Designing a minibinder against a predicted thioesterase from Fulvimarina

A phenylalanine marked the site on this target, a predicted thioesterase from Fulvimarina. It sat at the end of a β-strand, near a helix bearing asparagine, valine and methionine, with acidic residues close by. The binder was a miniprotein of 67 residues. All structures here were predicted, and every verdict on binding was calculated from them, not measured.

Target sequence: MADLPQREDYPHITEDKLRFADMDRQGHVNNVAFMQFLEQARCEVVYDPDDPLAPEGCAFVVAHIAIDFLDEMIWPGTVETATRVQSVGRSSIKIEQALFQNGKPCAKAFSVVVLTNETNRRSTPLPDEAVARMRALEMSR

Starting binder sequence: SEEIVVNEDIRVRISREGGRARAEFVIRNSELPIVLYGKESLITEVIEDFLRAYFGLPVELEEIRLN

Modelled complex:
């Protein structure tokens, strides 16, 4: 039995309006759209253009994505994407997310992003400020 | 568990346990595996959605398995 995600366990919530274009012919949201909502919310956490998490010359690279599809989403409506940091490694951030529609958990997801030096293509340790900002999103409340 | 060769660049590894399934997309020239989980009865539809809409490959698993 997979443990169902609880919305209150996540400090960051992104709300998106479902688009008709996200539908398959069965009237359900296409499974790839789930990944797109997850990506949007992950980018809000990791890529703030006004206060970049990554140092100059570095970028985050997605090293792993896993999605557990729990239930369908139905148009019309909204989706809430809940995001938390599961852990902060030396060069990596492990991110846990969930999708909810009207309080119903529709997906649970896990991803790993790695800070990478763009010149030599190697992982680079997270600066202290980035670690602090990401740890503020670990199960915090 | 089984492995489905989609094309030169993409393989899908499928394993099943306890009524649920795991599908791992292995992409040539990419270090990013995409792993999908779901009910065993639905995993084929999830895989086909990703092949068609994410990877742009208008194929069905039945056609691929006859490879």
């Amino acid at each position: 039995m997979a443990d169902l995600p609880q919305r209150e366990d996540y400090p960051h919530i992104t709300e998106d309006k479902l688009r008709f274009a996200d539908m398959d012919r069965q009237g359900h949201v296409n499974n790839v759209a789930f990944m797109q909502f997850l990506e949007q919310a992950r980018c809000e956490v990791v890529y703030d253009p006004d206060d970049p998490l990554a140092p100059e010359g570095c970028a985050f690279v997605v090293a792993h994505i896993a999605i557990d599809f729990l239930d369908e989403m139905i148009w019309p409506g909204t989706v809430e994407t809940a995001t938390r940091v599961q852990s902060v490694g030396r060069s990596s951030i492990k991110i846990e997310q969930a999708l909810f529609q009207n309080g119903k958990p529709c997906a649970k997801a896990f991803s790993v992003v790695v800070l990478t030096n763009e010149t030599n293509r190697r992982s680079t340790p997270l600066p202290d400020e980035a670690v602090a900002r990401m740890r503020a999103l670990e199960m915090s409340r | 568990s089984e492995e489905i060769v989609v094309n030169e660049d993409i393989r899908v590894r499928i394993s099943r346990e306890g009524g649920r399934a795991r599908a791992e997309f292995v992409i040539r020239n990419s270090e990013l595996p995409i792993v999908l989980y779901g009910k065993e009865s639905l995993i084929t539809e999830v895989i086909e959605d990703f092949l068609r809409a994410y990877f742009g490959l208008p194929v069905e698993l039945e056609e691929i398995r006859l490879n």

In the starting model, the binder's fourth strand paired with the target strand, Val35 and Tyr37 making backbone hydrogen bonds along target Ile65, Ile67 and Phe69. The binder's first helix covered that phenylalanine and reached target Asn31, Val32 and Met35. Each round mutated the parent, meaning the best design up to that point.

1. R20E, in the binder's third strand, was predicted to be harmful. Arg20 had formed a salt bridge with target Asp68, and the variant could not be placed on the target with confidence. Repulsion between the new glutamate and that aspartate was a likely cause.

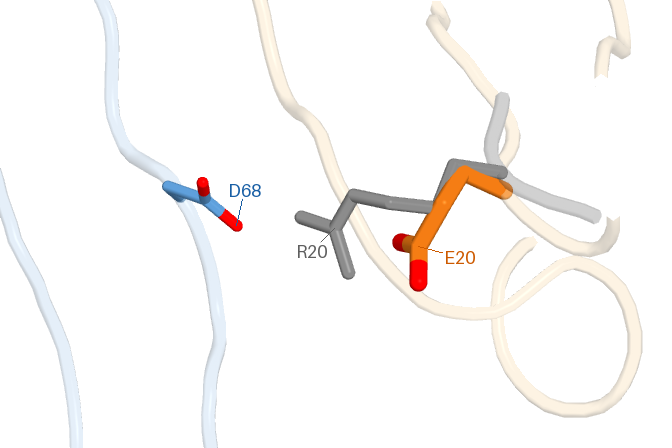
R20E is shown with target Asp68, with the old side chain in gray, the new one in orange and the target in blue. These views use one predicted model apiece and draw its polar contacts as dashes; only those that persist from model to model count as bonds in the text.

2. With L32M and F50L together, predicted binding was weaker. The binder's loop residue Leu32 had rested on target Val62, Ala63, His64 and Ile65, whereas methionine reached only Val62 and Ile65. In the binder helix, Phe50 had spanned target Asn31, Val32, Met35 and Phe69, and the smaller leucine kept only Met35. Both positions lost packing, so neither could be blamed alone.

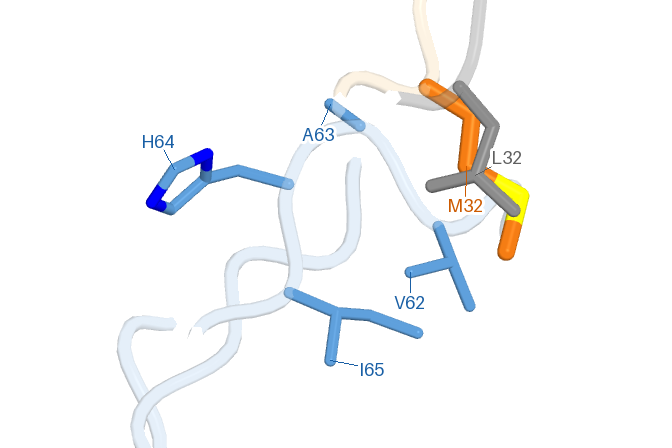
L32M is shown with target Val62, Ala63, His64 and Ile65.

3. The pair L36I and Y54W was disfavored by the calculation. Leu36, on the pairing strand, had packed against target Ile67 and Phe69, and Tyr54, in the helix, against target Val32 and Met35. No reliable pose emerged. Either the shifted branch of isoleucine or the bulk of tryptophan might have spoiled the fit.

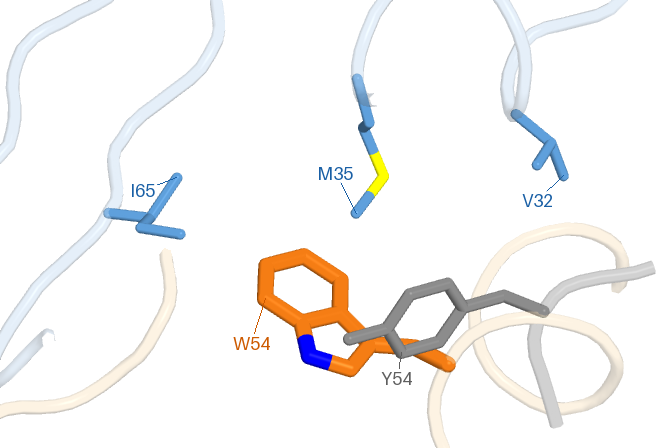
Y54W is shown with target Val32, Met35 and Ile65.

4. The Y37F variant was predicted to bind worse. Binder Tyr37 had lain against target Asp68 while its backbone bonded to Ile67 and Phe69. Removing only the hydroxyl left the pose uncertain. A polar tip may have suited the acidic neighbor, but the parent's contacts did not establish this.

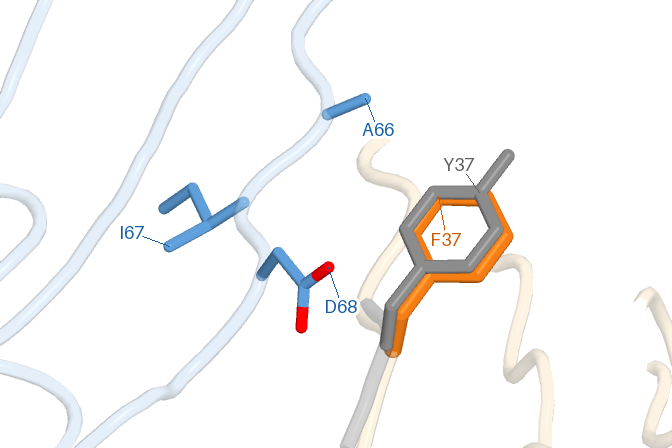
Y37F is shown with target Ala66, Ile67 and Asp68.

5. G38Y was predicted to be very harmful. Gly38, on the pairing strand, had only grazed target Asp68 and Phe69, and with tyrosine there the complex had no dependable model. The position probably lacked room for a large ring.

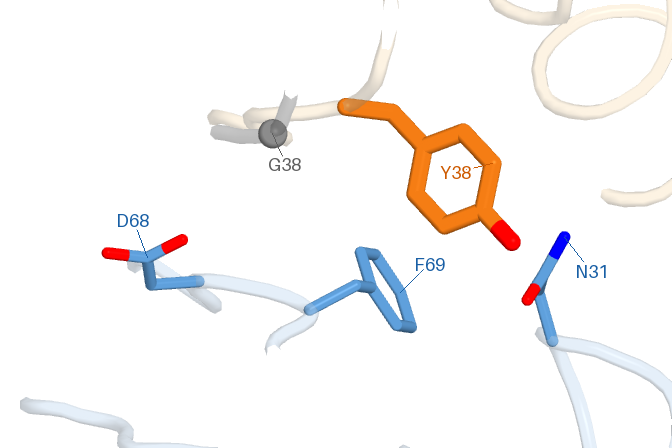
G38Y is shown with target Asn31, Asp68 and Phe69.

6. Predicted binding was stronger with L42K, and this variant became the parent. Leu42, in a binder loop, had made no consistent contact with the target. Lysine formed a salt bridge with target Glu72, apparently putting an idle position to use at the acidic rim of the site.

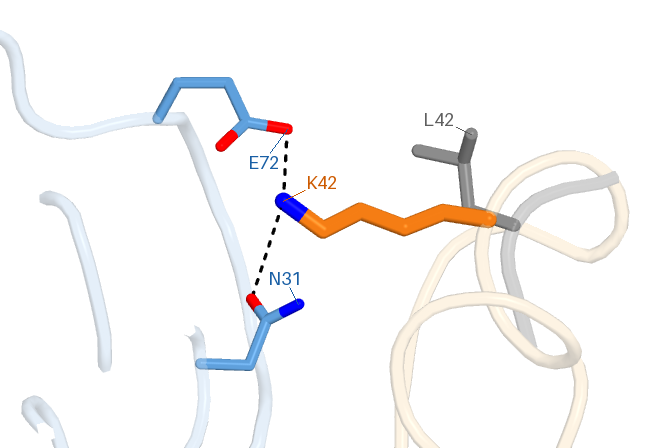
L42K is shown with target Asn31 and Glu72.

7. Combining L36G with K42R gave much weaker predicted binding. Glycine gave up the leucine's packing on target Ile67 and Phe69, merely brushing the former. Arginine, despite its positive charge, did not keep the bridge to target Glu72. Other contacts shifted too, with binder Leu32 leaving target Val62 and Ile65. Either mutation could have driven the decline.

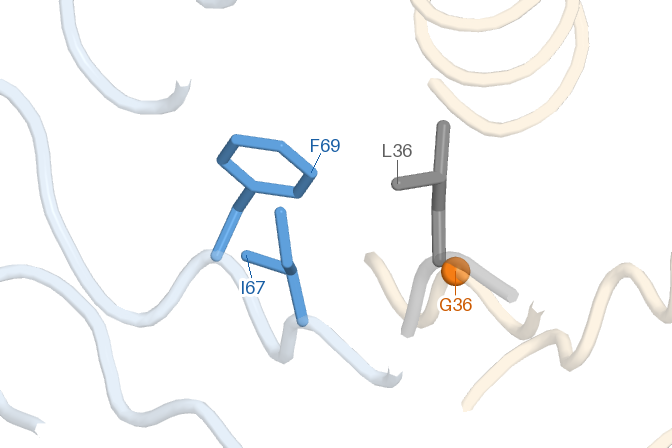
L36G is shown with target Ile67 and Phe69.

8. D49H was strongly disfavored by the calculation. From the binder helix, Asp49 had packed on target Asn31 and hydrogen-bonded to both its side chain and its backbone, despite the nearby negative charge of target Asp24. The histidine variant had no trustworthy pose. A short carboxylate accepts hydrogen bonds well, and the bulkier ring presumably could not reproduce its geometry.

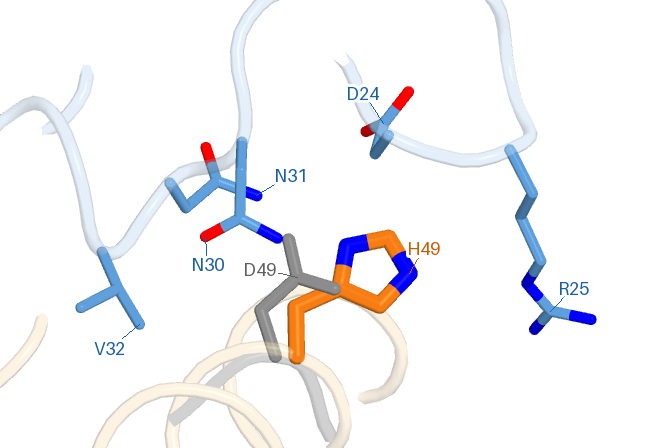
D49H is shown with the variant laid onto the parent's pose, alongside target Asp24, Arg25, Asn30, Asn31 and Val32.

9. E31I was predicted to be harmless but brought no gain, so the parent was kept. The binder's loop residue Glu31 had only skimmed target Ala63, and isoleucine found no lasting contact. Binder Pro33 and Ile34 picked up contacts with target Ile65, while Leu32 lost its packing on target Val62, Ala63 and His64. These changes may have offset each other.

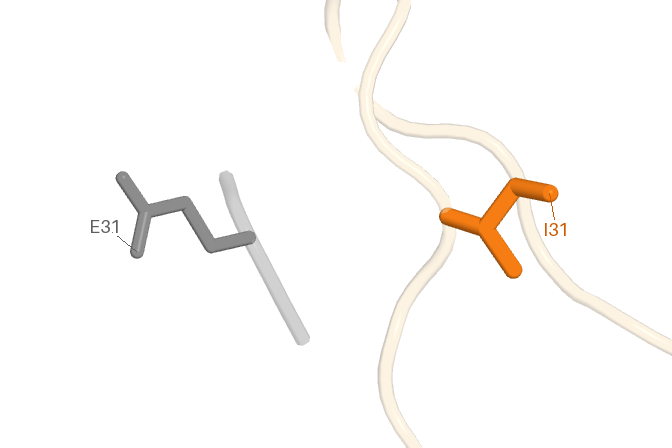
E31I is shown with the old binder laid onto the new pose, and no target residue is close enough to be drawn.

10. A variant carrying V35M and D49Q was predicted to bind worse. On the binder strand, methionine preserved the valine's backbone bonds to target Ile65 and Ile67 and its packing on Ala66. Gln49 bonded to target Asp24, touched Asn30 and held the backbone of Asn31, but lost the Asn31 side chain. That loss may have outweighed the relief of charge repulsion, although the methionine was not tested alone.

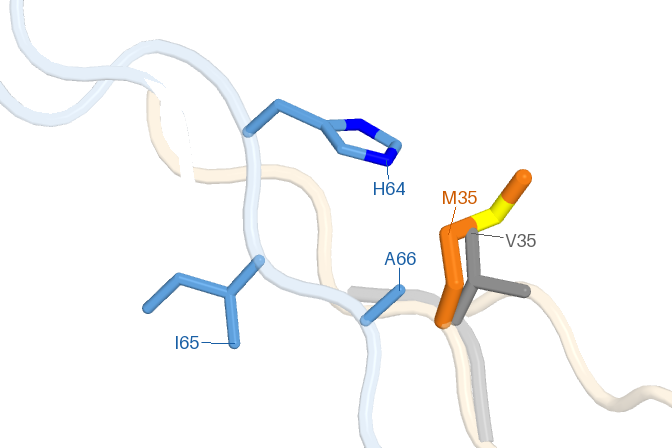
V35M is shown with target His64, Ile65 and Ala66.

11. I34A made predicted binding far weaker. Ile34, on the pairing strand, had packed against target Met35. With alanine the binder adopted a different pose, in which this residue lightly touched target Glu118. The larger hydrophobic side chain may have helped to seat the strand, through the target or through the binder's own fold.

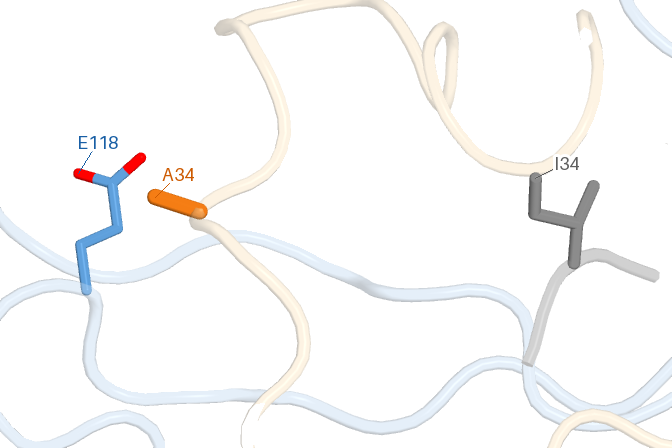
I34A is shown with target Glu118, the old binder laid onto the new pose.

12. The calculation went heavily against Y54F. Binder Tyr54 had covered target Val32 and Met35, but phenylalanine kept only Met35. Binder Asp49 also lost its bond to the backbone of target Asn31, and Leu32 left target Ile65. The tyrosine had shown no hydrogen bond to the target, so the contacts only partly explained so large an effect.

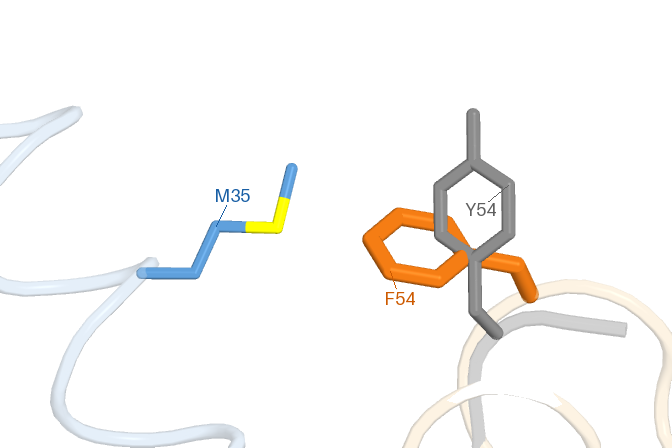
Y54F is shown with target Met35, the old binder laid onto the new pose.

13. Y37N and D49S were together predicted to be very harmful. Binder Asn37 retained the tyrosine's backbone pairing and its contact with target Asp68. Ser49, however, scarcely reached target Asn31 and Val32, the aspartate's hydrogen bonds vanished, and binder Phe50 slipped off Asn31. This again suggested that the hold on Asn31 mattered, though the mutation at 37 could have contributed.

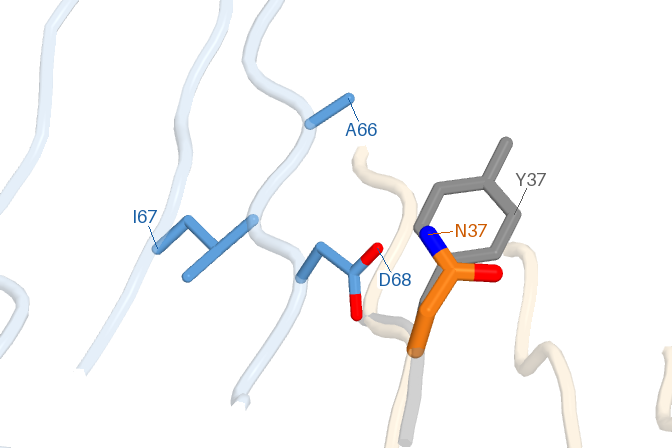
Y37N is shown with target Ala66, Ile67 and Asp68.

14. P33S was predicted to be helpful, and it joined Lys42 in the new parent. Pro33, at the start of the pairing strand, had made only glancing contact with target Ala63, His64 and Ile65. Serine formed backbone hydrogen bonds with Ala63 and Ile65, and both bonded to and packed against His64. Binder Arg20 also gained a bond to the backbone of target Phe69, while Leu32 and Val35 shed some packing. Proline lacks a backbone NH, so replacing it probably let the strand pairing extend.

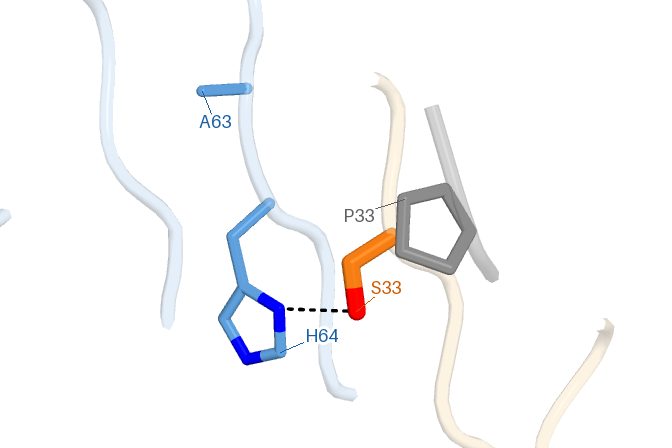
P33S is shown with target Ala63 and His64.

15. The calculation favored G38A with A53G, and both were carried forward. Binder Ala38, like the glycine before it, only grazed target Asp68 and Phe69. In the helix, Gly53 gave up most of the alanine's contact with target Val32. The contacts did not explain the gain. A methyl at 38 might have steadied the strand where a ring was too large, but neither mutation was isolated.

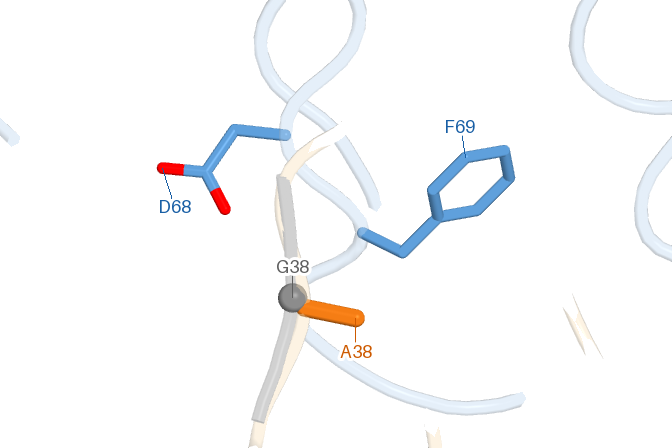
G38A is shown with target Asp68 and Phe69.

16. L36A was predicted to bind worse than the parent. Alanine still touched target Phe69 but no longer reached Ile67, and renewed packing of binder Val35 on target Ala66 did not compensate. Taken with the isoleucine and glycine variants, this suggested that both the size and the shape of leucine suited this spot.

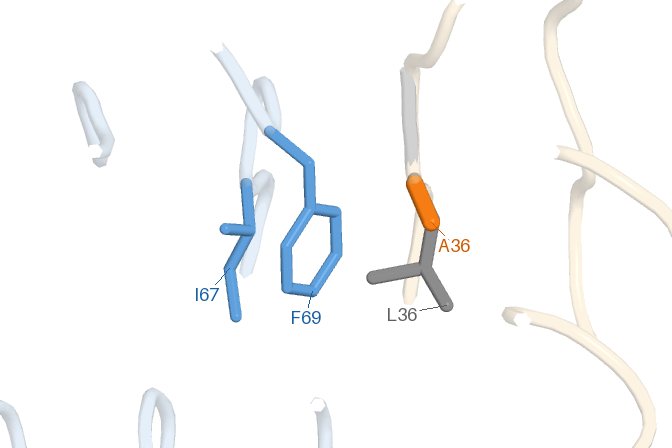
L36A is shown with target Ile67 and Phe69.

The best design came from round 15 and carried P33S, G38A, L42K and A53G. It was predicted to bind far better than the starting design, with a confidently modelled interface.

Final binder sequence: SEEIVVNEDIRVRISREGGRARAEFVIRNSELSIVLYAKESKITEVIEDFLRGYFGLPVELEEIRLN

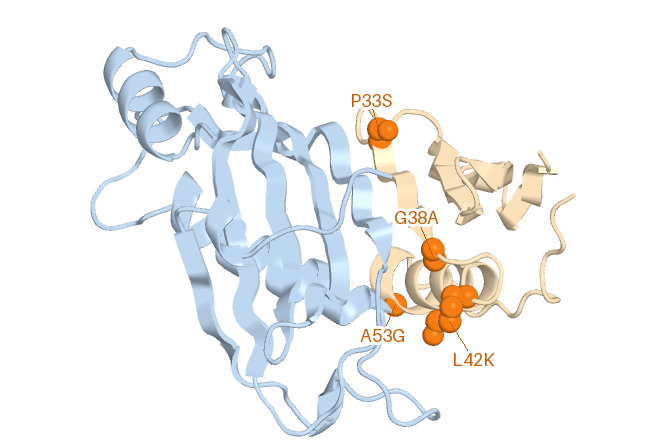
The final complex is shown with the target in pale blue, the binder in pale orange and the side chains that differ from the start as orange spheres.

For this target, the predictions favored a binder strand paired along target Ala63 to Phe69, using the backbones of Ser33, Val35 and Tyr37, with the small polar serine also engaging target His64. They favored hydrophobic cover from binder Leu32 on target Val62 and Ala63, Leu36 on Ile67 and Phe69, and Phe50 and Tyr54 on the target helix around Met35. Binder Val46 also rested on target Phe69 but was never varied. The preferred polar partners were Arg20 for target Asp68, Lys42 for target Glu72 and Asp49 for target Asn31, the last in spite of nearby target Asp24.

The calculations argued against an acid at binder position 20, proline at 33, a large ring at 38 and trimming Ile34 or Leu36. Even the conservative exchange of tyrosine for phenylalanine was disfavored at both 37 and 54, and no variant that replaced Asp49 matched its parent.